Nanobody variants against a bacterial globin domain

The target is a bacterial globin domain-containing protein, possibly represented here by just one domain. Its site is mostly helical and mixes nonpolar side chains with polar and charged ones.

Target sequence: MRPEQIELVRKTFAKIQPVSYKAAEMFYRHLFETDPSLRQLFKRDIKKQGRMLMQMIDFAVKGLDDPEIILPAIQALGKRHVGYGVKEEHYETVGNALLWTLEQGLGDAFTLEVKEAWSEAYKLLAGVMIEAASGSKCT

Starting nanobody: EVQLVESGGGLVQPGRSLTLSCAASGFTSGILLAGWYRQAPGKQRELVAAIHDDFTVYADSVKGRFTISRDNAKNSIYLQMNSLRPEDTALYYCAAKIYGRKRHYWGQGTQVTVSS

Backbone model:
């Protein structure tokens, strides 16, 4: 990712953070409308799950320019998701729901350049998680 | 000048506990991300645990035995290590990203040796 793309992701995420509870609610609603079978993976309290999701995204976003620190943690996170039953195909559906949620939350600020930056960030992070999950077949 | 100083390492018997501390100084802005990493002789440095706000991540090899925590008032990061095993023998490093700084920082490390 280019440095300006990383900055765009950070700036636009900062605009979402004050309403992160609502953003997480919109994300899960859209996700489950798109693929109802995913409800099986989120059996717990959606409000608690949403808070953890937003903290995880914040963690990833704040480490985008520092792979030595963040990469091992993202790999461990990918392995952890195997234990929840998350499959590789779910990352595409999740990514689409994330982009949709950002579009709703940012409105006119969700420019093509902002969308491109988030897509690149998500592909990078999801790719690391998927590769780590493929290397860990323990379940 | 940002400095991270680890302490609390030592020689202990298997099954015992240690608490590692990392004191961070040289900034007024605060710790953004923090983690503990370790390197055994002849091996690559590996993640032990990372923390951001309430979000934590652990390596599989230490999950359930180690707990990372932080004290924002003291700019300190802690690693509680329980049920230590010989495999946990390594040089343990604290690492952190600081608000307003472009790079991350490492401490010099503290040795943990688990042996009978």

All structures and binding effects described here are computed, and none has been measured. Numbering runs sequentially along each chain rather than following an antibody scheme. Each step modifies the running best, initially the starting nanobody, and is compared with it.

1. Problem: What does K97M do in the binder's CDR3 loop? Solution: Computed binding goes down. K97 forms salt bridges with target D65 and D66, and the variant has no reliable pose. Neutral methionine probably suits this acidic loop less well.

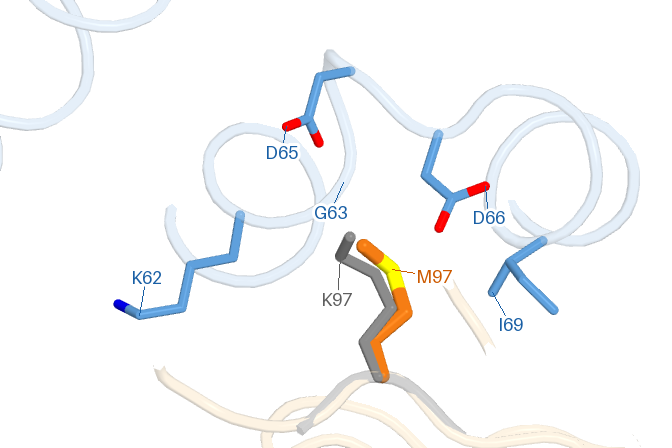
K97M overlaid on the earlier pose near target D65 and D66, with the old side chain gray, the new one orange and target residues blue. Throughout, dashed lines are the polar contacts of just the one model drawn; the text goes by what most predictions agree on, which may be fewer bonds.

2. Problem: How does F55V fare in CDR2? Solution: Predicted affinity is far lower. The binder's phenylalanine rests against target M56, F59 and L77, while its backbone hydrogen-bonds to target Q55. The variant cannot be placed with confidence, but valine is probably too small to cover this nonpolar patch.

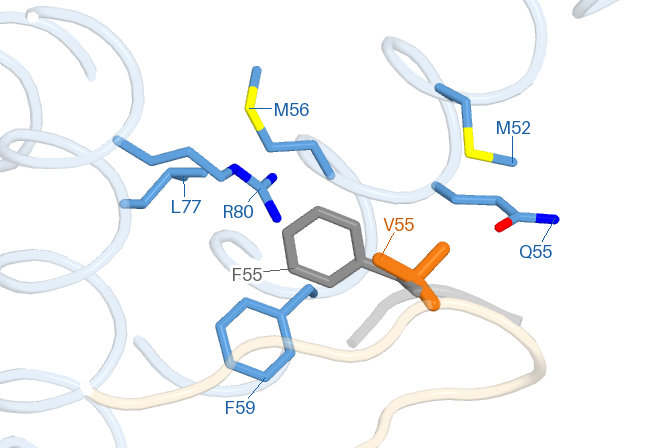
F55V overlaid on the earlier pose, with target M56, F59 and L77.

3. Problem: What about F55I at the same position? Solution: The modelled interface deteriorates sharply, leaving the pose uncertain. Isoleucine is nonpolar and larger than valine, so the patch seems to need the shape of phenylalanine's flat ring as well as its hydrophobicity.

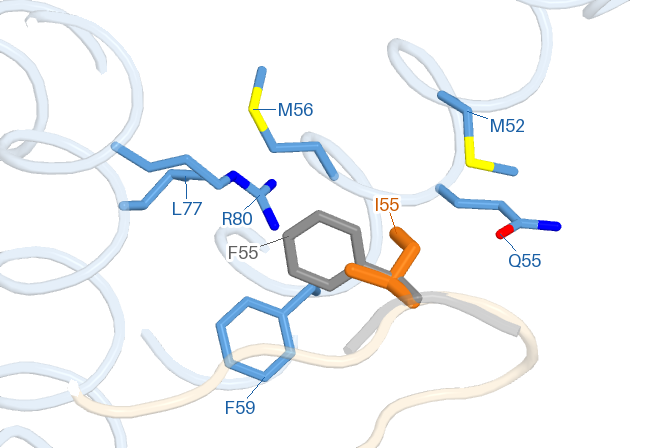
F55I overlaid on the earlier pose, with target M56, F59 and L77.

4. Problem: What follows from F55W/H104D, in CDR2 and CDR3? Solution: The pair is predicted to destabilize the complex, and no dependable pose emerges. Tryptophan may crowd the space F55 fills, while aspartate may repel target D66 and E68, the hydrogen-bond partners of H104. Their effects cannot be separated.

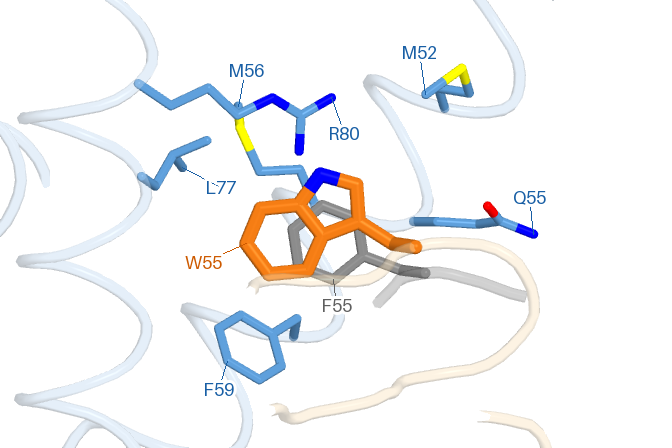
F55W beside target M56, F59 and L77.

5. Problem: How does H104R behave in CDR3? Solution: Predicted affinity is lower. H104 hydrogen-bonds to target D66 and E68 and lies against target I69, whereas arginine's contacts are unresolved. Positive charge should suit those acids, so histidine's size and hydrogen-bond geometry may matter more.

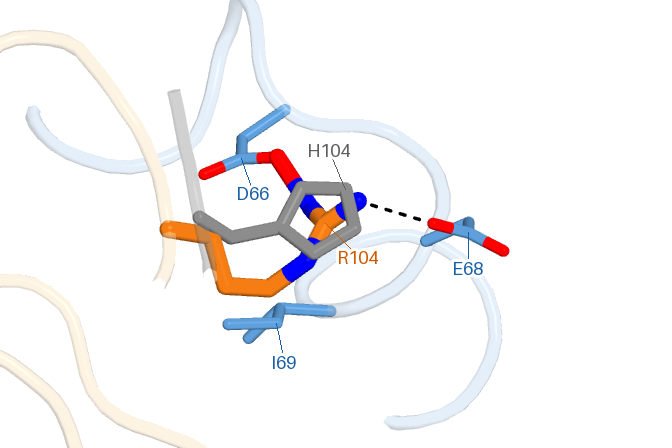
H104R beside target D66, E68 and I69.

6. Problem: What does L33M change in CDR1? Solution: The modelled interface improves, and L33M joins the running best. Leucine contacts target F59, while methionine reaches both F59 and K62, although binder A50 loses its contact with F59. The longer, unbranched side chain plausibly follows the helix surface better.

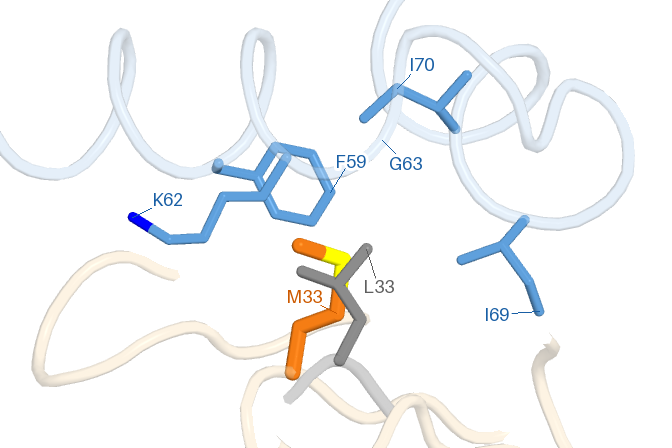
L33M beside target F59 and K62.

7. Problem: How does CDR2 respond to D54P? Solution: Computed binding goes down steeply. Binder D54 makes a backbone hydrogen bond to target Q55, and the variant lacks a trustworthy pose. Proline restricts the backbone and has no amide hydrogen, so it may distort this loop.

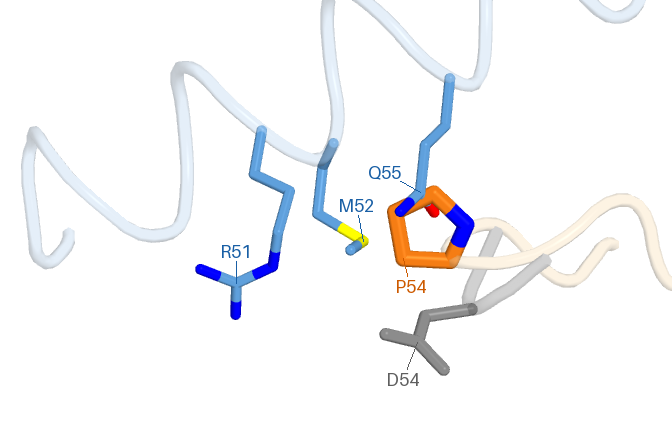
D54P overlaid on the earlier pose, with target R51, M52 and Q55.

8. Problem: What is the effect of V57F in CDR2? Solution: It is predicted to destabilize the complex severely. Valine nestles against target A73 and A76. The variant's placement is uncertain, but a bulky ring probably cannot fit so close to the helix.

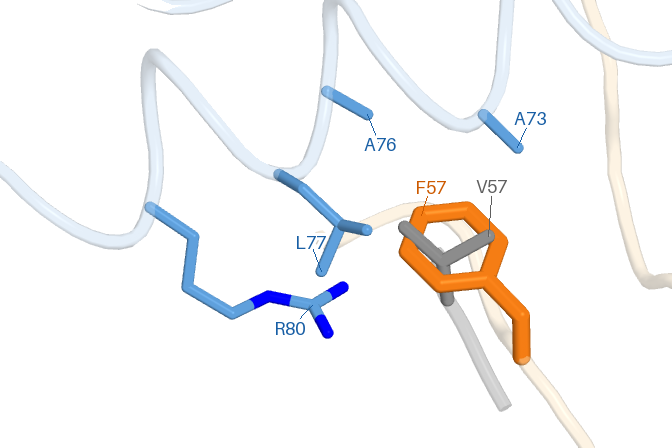
V57F beside target A73, A76 and L77.

9. Problem: How does D54H/H104L fare across CDR2 and CDR3? Solution: The modelled interface deteriorates. L104 still touches target I69 but cannot keep the hydrogen bonds to target D66 and E68. H54 only grazes target Q55, and binder positions 54, 55 and 56 lose their backbone hydrogen bonds to the target. These losses may outweigh the relief of binder D53 no longer sitting near target D58, though neither replacement is isolated.

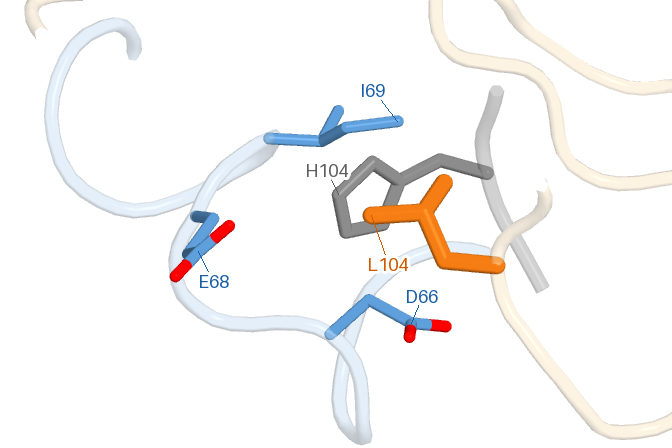
H104L beside target D66, E68 and I69.

10. Problem: What happens with H52M/F55I in CDR2? Solution: Predicted affinity is much lower, with no clear binding arrangement. Binder H52 hydrogen-bonds to target D58 and presses against target F59, and methionine probably forfeits that bond. F55I alone is already very costly, so the share due to H52M is unknown.

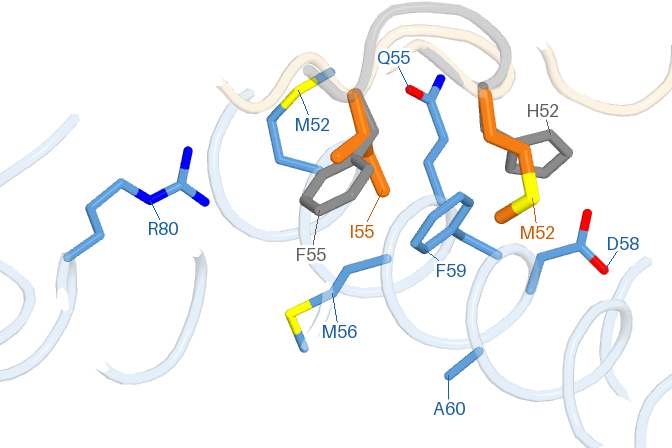
H52M/F55I overlaid on the earlier pose, with target M56, D58 and F59.

11. Problem: What does H52T do on its own? Solution: Computed binding goes down sharply, and the pose is unresolved. Threonine can form hydrogen bonds, but it may be too short to reach target D58, and it has no ring to lay against target F59.

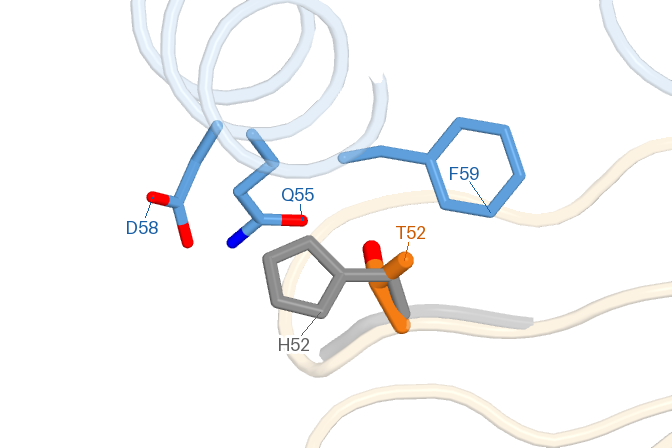
H52T overlaid on the earlier pose, with target Q55, D58 and F59.

12. Problem: How does Y58D fare in the binder's CDR2? Solution: Predicted affinity is about the same, so the running best keeps tyrosine. Both side chains merely brush target A76, which probably explains why such different chemistry matters so little.

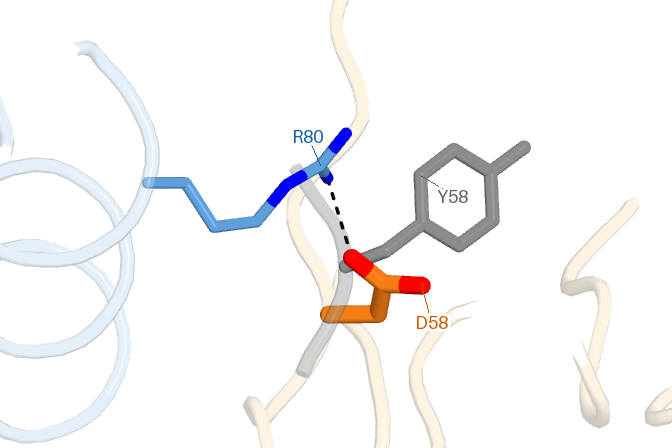
Binder Y58D near target R80.

13. Problem: What comes of L32Y in CDR1? Solution: Computed binding holds roughly steady, and leucine stays. Tyrosine preserves the contact with target K62 and adds a hydrogen bond to its backbone. The contacts alone do not explain why this brings no gain.

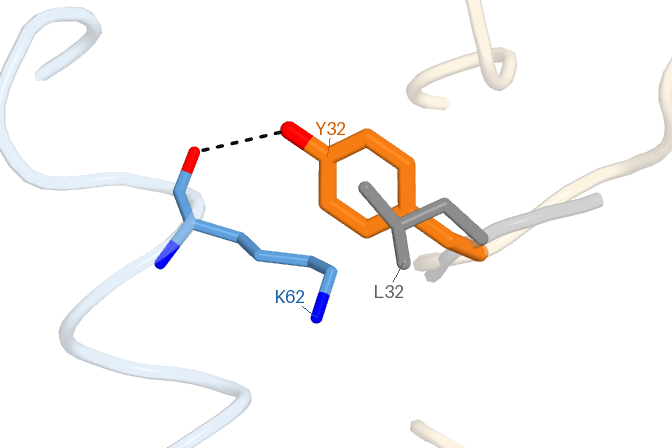
L32Y beside target K62.

14. Problem: What about L32N/D54S, in CDR1 and CDR2? Solution: The modelled interface deteriorates greatly, and the new contacts cannot be assigned. Polar asparagine may lose leucine's packing against target K62, while serine may unsettle the loop that bonds to target Q55. Either or both could be responsible.

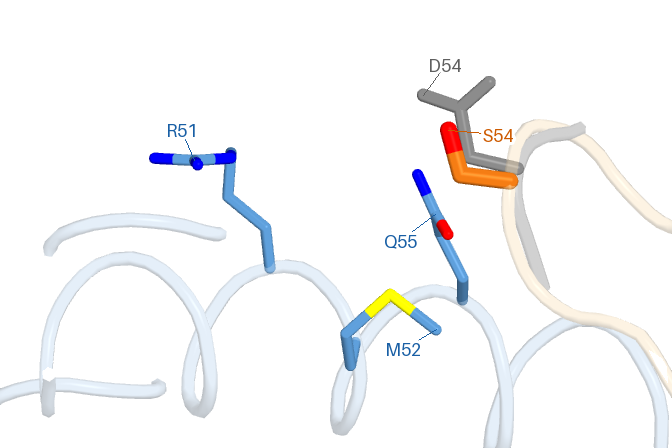
D54S beside target R51, M52 and Q55.

15. Problem: What does D54E/R103N do in CDR2 and CDR3? Solution: Computed binding goes up, and both replacements enter the running best. E54 keeps the backbone hydrogen bond to target Q55 and adds another hydrogen bond to it, a salt bridge with target R51 and packing against target M52. Binder R103 only skims target D66, and N103 has no lasting contact. Glutamate's longer reach is a plausible explanation, but neither replacement is tested alone.

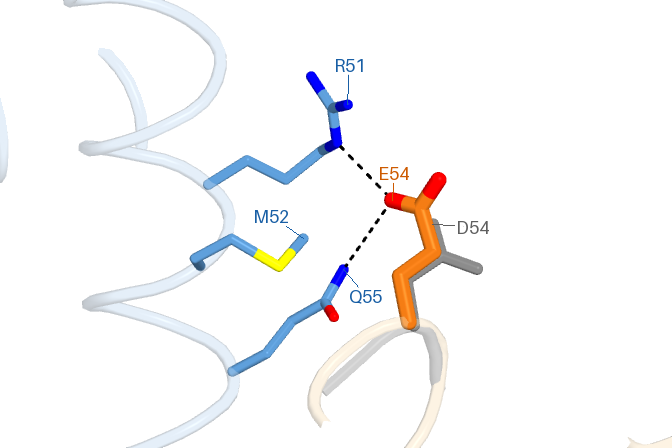
D54E beside target R51, M52 and Q55.

16. Problem: How does D53K behave in CDR2? Solution: It is predicted to stabilize the complex and is carried forward. Binder D53 holds a negative charge near target D58, whereas lysine forms a salt bridge with it and still contacts target Q55. Turning repulsion into attraction probably outweighs the lost hydrogen bond from binder Y37 to the backbone of target I69.

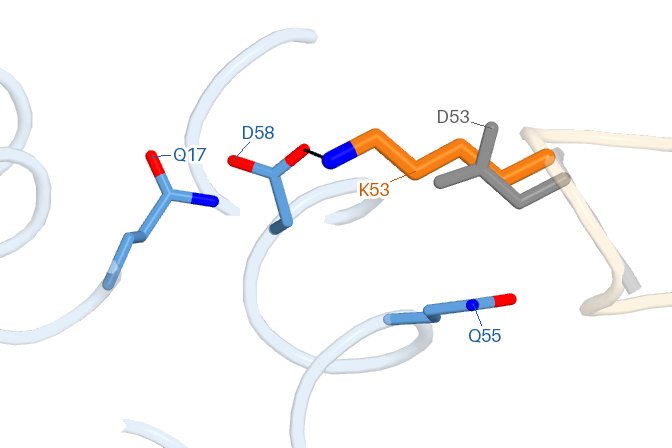
D53K beside target Q17, Q55 and D58.

The overall best design carries L33M/D53K/D54E/R103N. Its predicted affinity is far higher than that of the starting nanobody, and its interface is modelled with confidence.

Final nanobody: EVQLVESGGGLVQPGRSLTLSCAASGFTSGILMAGWYRQAPGKQRELVAAIHKEFTVYADSVKGRFTISRDNAKNSIYLQMNSLRPEDTALYYCAAKIYGRKNHYWGQGTQVTVSS

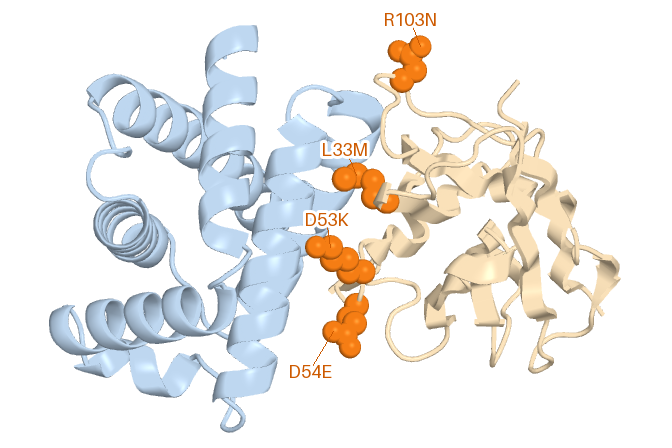
The final complex, with the target pale blue, the binder pale orange and side chains that differ from the start as orange spheres.

The predictions favor closely fitted nonpolar side chains on the binder: phenylalanine at 55 against target M56, F59 and L77, compact valine at 57 against target A73 and A76, and flexible methionine at 33 across target F59 and K62.

Around these, they favor complementary polar groups. Binder H52 and K53 engage target D58, while binder K97 and H104 serve the target's acidic stretch around D66 and E68. Binder E54 pairs with target R51, though its benefit is seen only together with R103N. Framework residues Y37, R45, L47 and W106 also touch the target but are not varied.

Binder position 58 tolerates aspartate, and position 32 tolerates tyrosine. The predictions argue against branched aliphatic side chains at 55, a bulky ring at 57, proline at 54, giving up the histidine at 52 or 104, removing the charge at 97, and placing an acid next to target D58.